Scientist: How can a helical minibinder grip a surface where charged side chains, exposed loop backbone and hydrophobic patches sit side by side? The target is a nuclear transport factor 2 family protein from a Solirubrobacterales bacterium.

Target: MSEENVNAAMTPPERELIANLQRMFDAYNRGDFDLVGEFVDPDVELVTIDRLTELRGVDEFRAWLEPTTVDTVAAELEQFEVAGNNVLVRHFNRGRGLRSGISHEIHFWAVWTFNEAGLVTRCVGFRDDQEANAREAAGLSE

Starting binder: MTEFERRLKKAIDEVDAAFKKELKKGNPEIAALYEDLKEVRRLAEEAFAEPDPKASLIMLQKLAKDLKSTENTLKELAAQ

Folding the sequences together gives this model.
Amino acid sequence: MSEENVNAAMTPPERELIANLQRMFDAYNRGDFDLVGEFVDPDVELVTIDRLTELRGVDEFRAWLEPTTVDTVAAELEQFEVAGNNVLVRHFNRGRGLRSGISHEIHFWAVWTFNEAGLVTRCVGFRDDQEANAREAAGLSE
Amino acid sequence: MTEFERRLKKAIDEVDAAFKKELKKGNPEIAALYEDLKEVRRLAEEAFAEPDPKASLIMLQKLAKDLKSTENTLKELAAQ
């Protein structure tokens, strides 16, 4: 058994991936969607929770993040787990209906994949009740 | 009409029916939330008519996400 199978603390490269996600979502929370686009690879792929659409490229990724009828007021990254270049994240989004002002709260899972330059190349969303599927997609299945 | 469009339209109709049952009870928060559903439907009809198929699909996918969030919020308000 290699000593690298025992990881009691996050490594510097793993911390940098999480820091990149945090910076990206700080920009998202300010509504700076142009800056959000700087954290993704030009050929980034987004697989939506319903699996019906795969979005490709920074322009489509940015368009996905812009609000339509529910504005995300705060996006929080609650849990992180790193496996290689994948980061499994549990997300909490607090939003507000744009016509009603009524609060919306949603938890979901996403797997964020990074290239060697630290840019996001793929994001796959999962419903909150699909943690096992998200873990498998991240390479964390046991 | 594509299969995704058909499914989204059906989902909107189903959530609308769920709202109609709750609206009879007079909860003002649910009445307010219904305005969000009406906006989802309005934007979906615009996206159905959008000639750029990729722009249409992106909008419809965003509306599907908002529809699910609105439905969940309805259930939470109704359970109070």
């Amino acid at each position: 058994m290699s000593e690298e199978n025992v990881n009691a603390a996050m490594t510097p490269p793993e911390r940098e991936l999480i820091a990149n996600l945090q910076r990206m979502f700080d920009a998202y929370n300010r509504g700076d969607f142009d800056l959000v686009g700087e954290f993704v690879d030009p050929d980034v792929e987004l697989v939506t929770i319903d699996r019906l659409t795969e979005l490709r490229g920074v322009d489509e990724f940015r368009a996905w993040l812009e609000p339509t009828t529910v504005d995300t007021v705060a996006a929080e990254l609650e849990q992180f787990e790193v496996a290689g270049n994948n980061v499994l994240v549990r997300h909490f989004n607090r939003g507000r209906g744009l016509r009603s002002g009524i609060s919306h709260e949603i938890h979901f899972w996403a797997v964020w994949t990074f290239n060697e330059a630290g840019l996001v190349t793929r994001c796959v969303g999962f419903r909150d009740d699909q943690e096992a599927n998200a873990r498998e997609a991240a390479g964390l299945s046991e | 009409m594509t299969e995704f469009e058909r499914r989204l339209k059906k989902a909107i109709d189903e959530v609308d029916a769920a709202f109609k049952k709750e609206l009879k009870k007079g909860n003002p928060e649910i009445a307010a939330l219904y305005e969000d559903l009406k906006e989802v439907r309005r934007l979906a009809e615009e996206a159905f008519a959008e000639p750029d198929p990729k722009a249409s699909l992106i909008m419809l996918q965003k509306l599907a996400k908002d529809l699910k969030s609105t439905e969940n919020t309805l259930k939470e308000l109704a359970a109070q």

Colleague: It must replace the water around each polar group it buries with a suitable partner. All structures and binding effects here are computed, not measured. We compare each mutant with the baseline, the best binder so far.

Scientist: In binder helix 3, I58 meets target L55 and E60, Q61 hydrogen-bonds to target T53, L63 grazes target T68 and T69, and D66 hydrogen-bonds to both. Does I58H/Q61R/L63K/D66Y gain or lose affinity?

Colleague: It likely loses a great deal. No reliable pose emerges, so the cause is unclear.

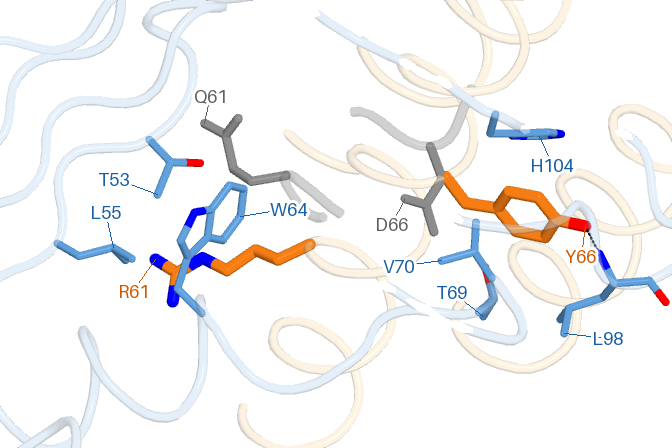
D66Y and Q61R near target T53, W64, T69 and V70, with old side chains gray, new ones orange and target residues blue. Dashes in these pictures mark polar contacts in a single prediction; the text goes by what most predictions agree on, which may be fewer bonds.

Scientist: Binder E39, in helix 2, forms a salt bridge with target R99, while binder D66 holds the threonine loop. What does E39D/D66L do to engagement?

Colleague: It probably becomes far weaker, with no dependable placement. Leucine cannot make aspartate's side-chain hydrogen bonds, which may contribute.

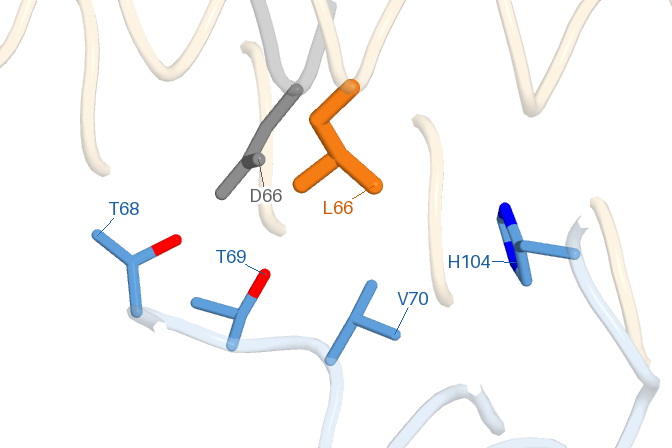
D66L beside target T68, T69, V70 and H104.

Scientist: Any penalty from E39K alone, replacing that partner of target R99?

Colleague: Yes, a large predicted penalty. Lysine still lies against target T69 and R99, suggesting that attraction has become repulsion.

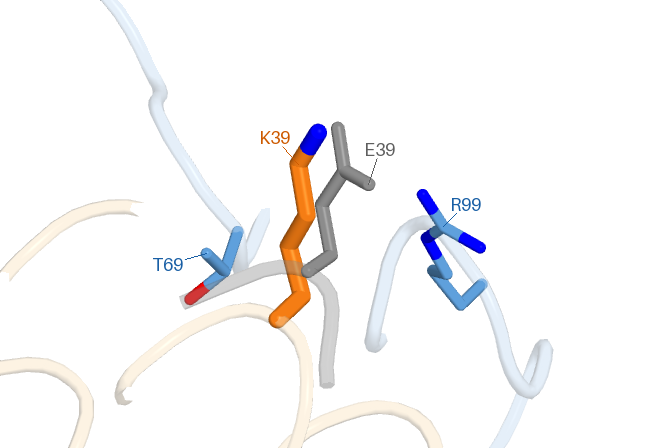
E39K beside target T69 and R99.

Scientist: E39G/D66N alters the same salt bridge and loop contacts. Beneficial, detrimental or neutral?

Colleague: Strongly detrimental, as modelled. Glycine makes no lasting contact. Asparagine keeps a hydrogen bond to target T68 but loses those to T69 and V70. Either replacement could be responsible.

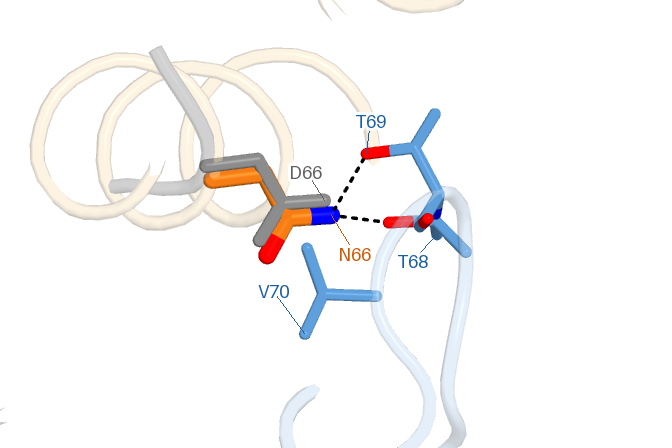
D66N beside target T68, T69 and V70.

Scientist: E39D alone shortens the side chain touching target T69 and R99. Does it bind more tightly than the baseline?

Colleague: No, predicted binding is essentially unchanged. Aspartate leaves target T69 but keeps the salt bridge, so charge seems more important than length. That also implicates D66L in the earlier pair.

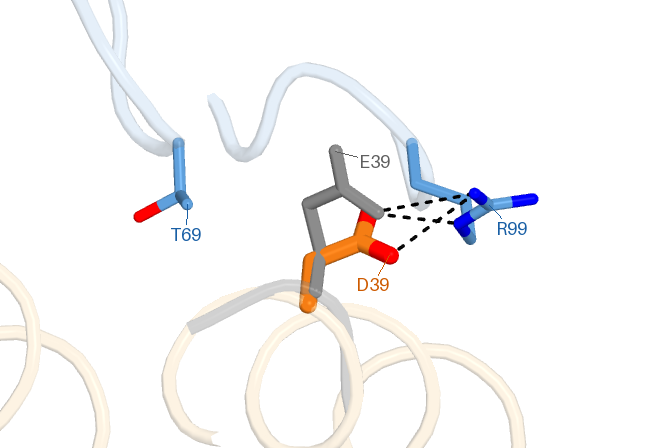
E39D beside target T69 and R99.

Scientist: Binder E35 and R42 lie near target R99, V40 rests on target T69, and L77 skims target I102. Is E35M/V40R/R42W/L77T better, worse or the same?

Colleague: Far worse in prediction, without a trustworthy pose. Arginine may crowd the space valine fills, but no replacement is isolated.

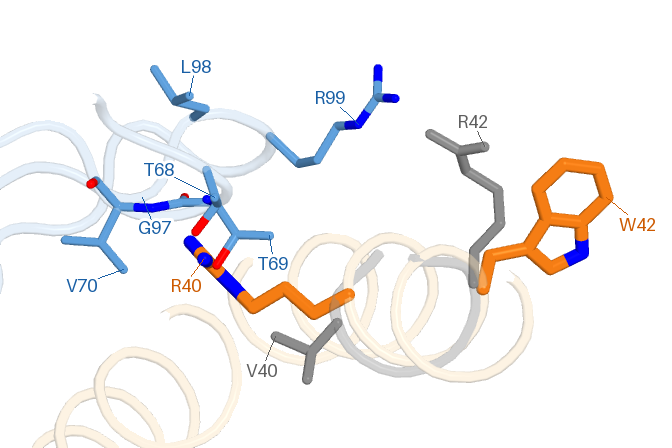
R42W and V40R overlaid on the baseline pose, near target T69, L98 and R99.

Scientist: Binder L43 and L63 only brush the target's threonine loop. Would L43Q/L63K gain or lose affinity?

Colleague: It likely loses heavily. Both positions remain marginal contacts, while binder D66 loses its bond to the target V70 backbone. Perhaps the leucines support the helix packing that positions it.

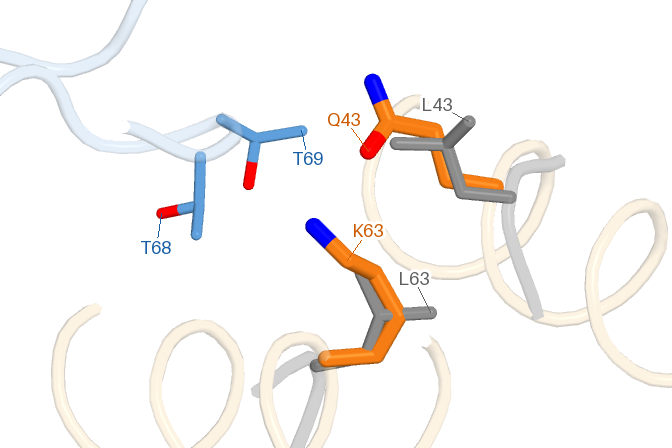
L63K and L43Q near target T68 and T69.

Scientist: Binder M59, in helix 3, leans on target T68. What do you predict for engagement with M59E?

Colleague: Probably stronger engagement, making this the baseline. Glutamate hardly reaches target T68, while binder I58 and L63 gain contact with target A63 and T68, respectively. Other contacts disappear, including binder K54's salt bridge to target E60, so the gain has no clear explanation.

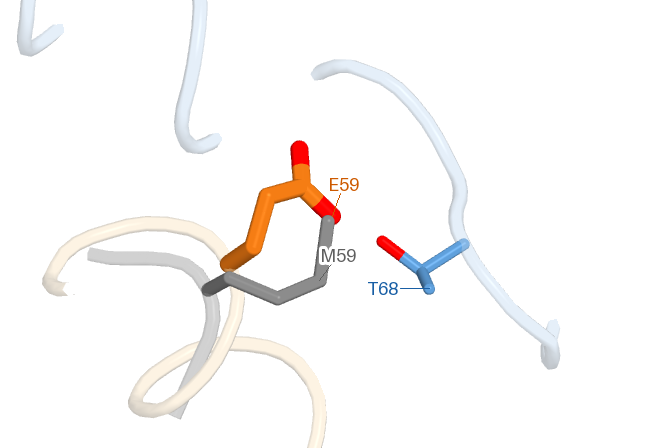
M59E beside target T68.

Scientist: Binder S69 hydrogen-bonds to target H104, and binder T73 sits against that ring. Any penalty from S69A/T73F?

Colleague: Yes, a large one is expected. Alanine contacts target V70 and phenylalanine stays against target H104. The lost hydrogen bond, the added bulk or both could explain it.

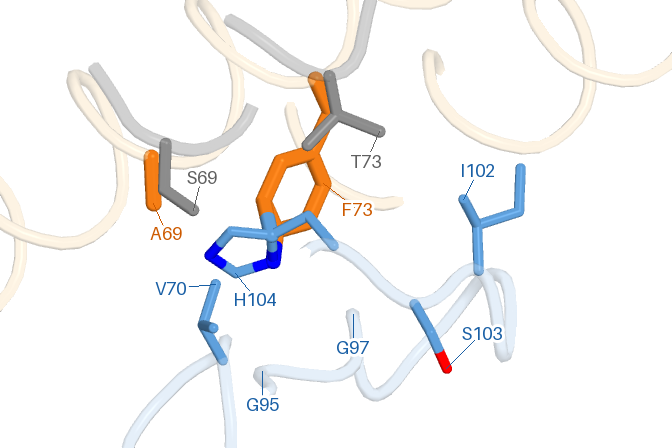
T73F and S69A near target V70, I102 and H104.

Scientist: Binder L43 grazes the threonine loop, while binder L63, K65 and T73 touch target T68, W64 and H104, respectively. How would you label L43Y/L63V/K65A/T73E?

Colleague: Strongly detrimental, by prediction. Tyrosine settles against target T68 and T69, but valine and alanine lose contact, and glutamate shifts to target I102. Giving up packing on two aromatic rings may outweigh the gains.

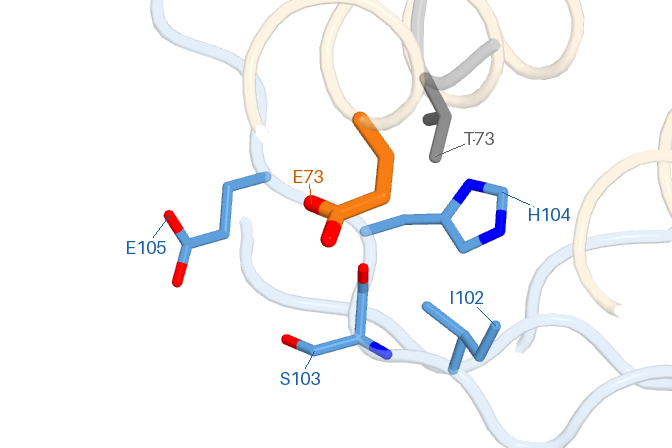
T73E near target I102, S103, H104 and E105.

Scientist: A31K/R41K/R42K/K75E changes positions in helices 2 and 3 that lack stable target contact. Does it bind more tightly?

Colleague: No, computed binding is about the same. Contacts shift elsewhere, but the new side chains stay off the target, which probably explains the tolerance.

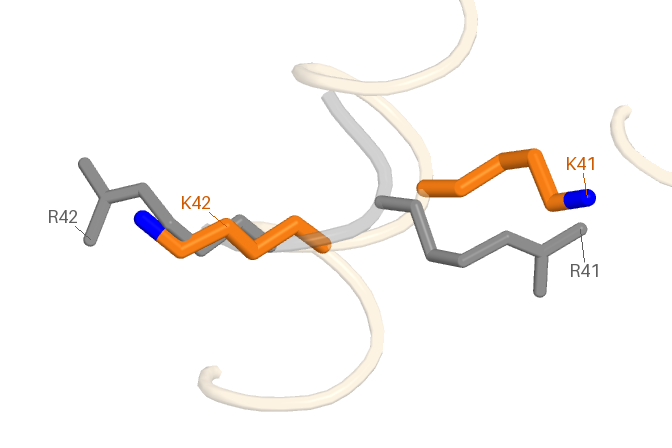
R42K and R41K, with no target residue close enough to draw.

Scientist: Binder E35 brushes target R99, and binder D36 hydrogen-bonds to the backbone of target R99 and S100, plus the serine's side chain. Is E35P/D36Y better, worse or the same?

Colleague: Predicted to be far worse, with no credible pose. Proline may distort helix 2, and tyrosine is unlikely to reproduce aspartate's compact bonding.

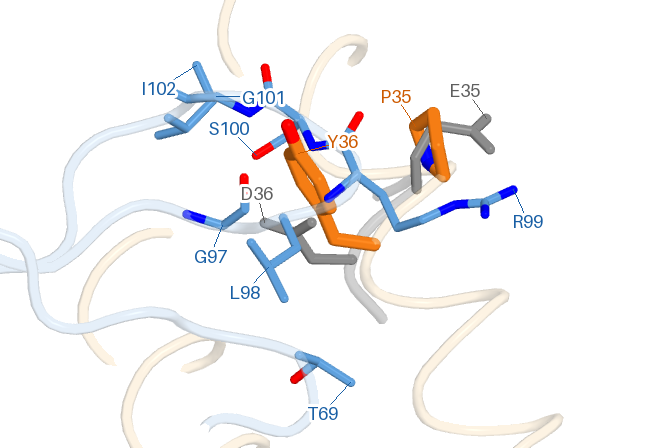
D36Y and E35P overlaid on the baseline pose, near target G97, R99 and S100.

Scientist: E35F/D36E/V40A/K62R changes those two again, plus binder V40 on target T69 and binder K62, which bonds to the backbone of target A63 and E66. Affinity gained or lost?

Colleague: Likely a large loss, and the placement is uncertain. Glutamate might overreach at binder position 36 despite keeping the charge, but the other replacements could equally matter.

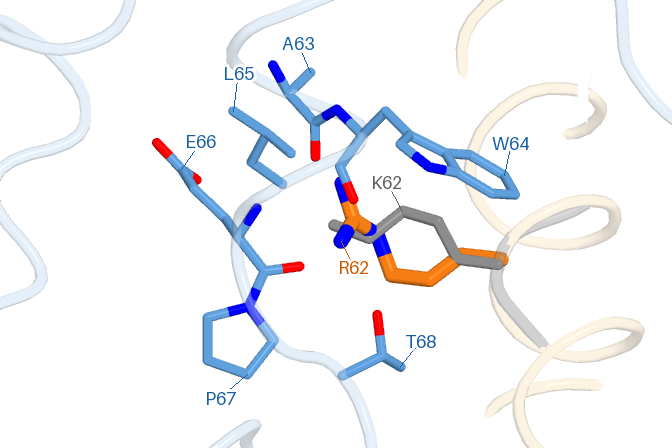
K62R overlaid on the baseline pose, near target A63, W64 and E66.

Scientist: Binder E39 touches target T69 and R99, binder R41 and K68 have no regular partner, and binder E76 skims target E105. What happens to engagement with E39D/R41K/K68F/E76D?

Colleague: It probably strengthens, and all four enter the baseline. Aspartate 39 forms a salt bridge with target R99, and the phenylalanine nestles against target I49, D50 and I106. The other two remain peripheral, while helix 1 gains contact with target L52. Covering the isoleucines is a plausible benefit, though K68F is not isolated.

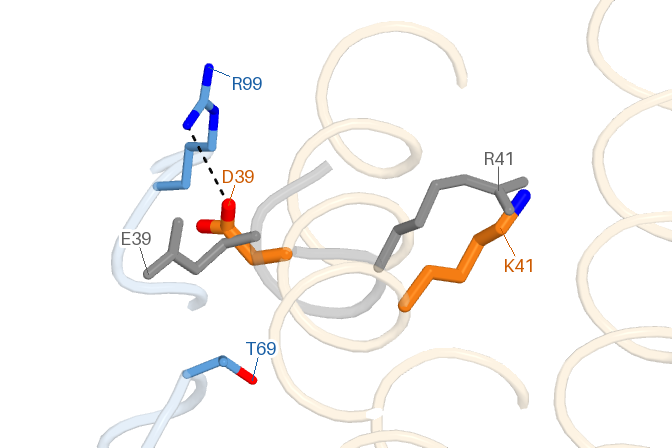
E39D and R41K, with target T69 and R99.

Scientist: Binder A11, in helix 1, and R42 make no consistent target contact. Any penalty from A11K/R42K?

Colleague: None; it's a predicted bonus, and both join the baseline. Binder K11 reaches target L52, K42 stays clear, and binder Q61 gains a hydrogen bond to target E60. Lysine's hydrocarbon stem may cover the leucine, but the credit belongs to the pair.

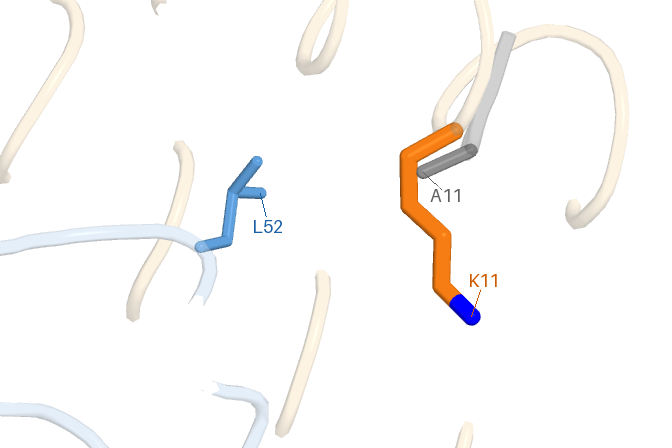
A11K beside target L52.

Scientist: Binder Q61 now lies against target T53 and L55 and hydrogen-bonds to target E60 and W64. Is Q61R beneficial, detrimental or neutral?

Colleague: Neutral in prediction, so the baseline stays. Arginine keeps the packing and forms a salt bridge with target E60. The cost of shedding water may offset that attraction.

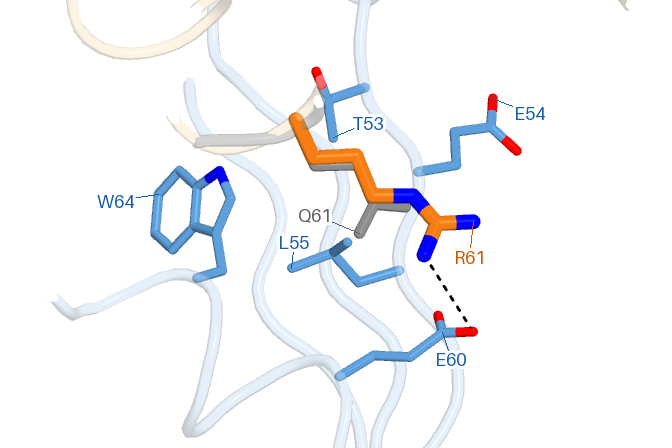
Q61R near target T53, L55, E60 and W64.

Scientist: Which design is best overall?

Colleague: The one carrying A11K, E39D, R41K, R42K, M59E, K68F and E76D. It is predicted to bind far better than the start, with a confidently modelled interface.

Final binder: MTEFERRLKKKIDEVDAAFKKELKKGNPEIAALYEDLKDVKKLAEEAFAEPDPKASLIELQKLAKDLFSTENTLKDLAAQ

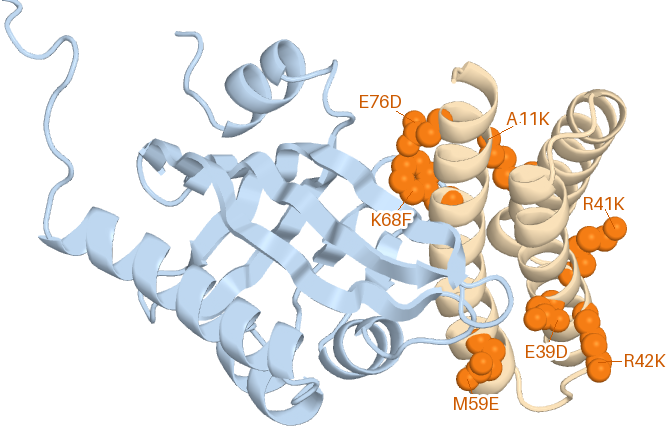
The final complex, with the target pale blue, the binder pale orange and side chains that differ from the start as orange spheres.

Scientist: What does this target want from a binder?

Colleague: The predictions favor short polar side chains that supply hydrogen bonds: binder D36 against target R99 and S100, binder D66 against target T69, and binder S69 and T73 beside target H104. Binder position 39 suits either acid, facing target R99.

Around those, they favor nonpolar cover: binder A32 and L33 on target I102, V40 on target T69, F68 on target I49 and I106, and F4 and K11 on target L52. Binder K62 and K65 lie against target W64. Binder position 61 accepts glutamine or arginine, and 59 prefers glutamate to methionine.

They disfavor lysine at binder position 39. Mutants that replace binder D36, D66 or the leucines at 43 and 63 also fare badly, though that evidence comes from combined replacements.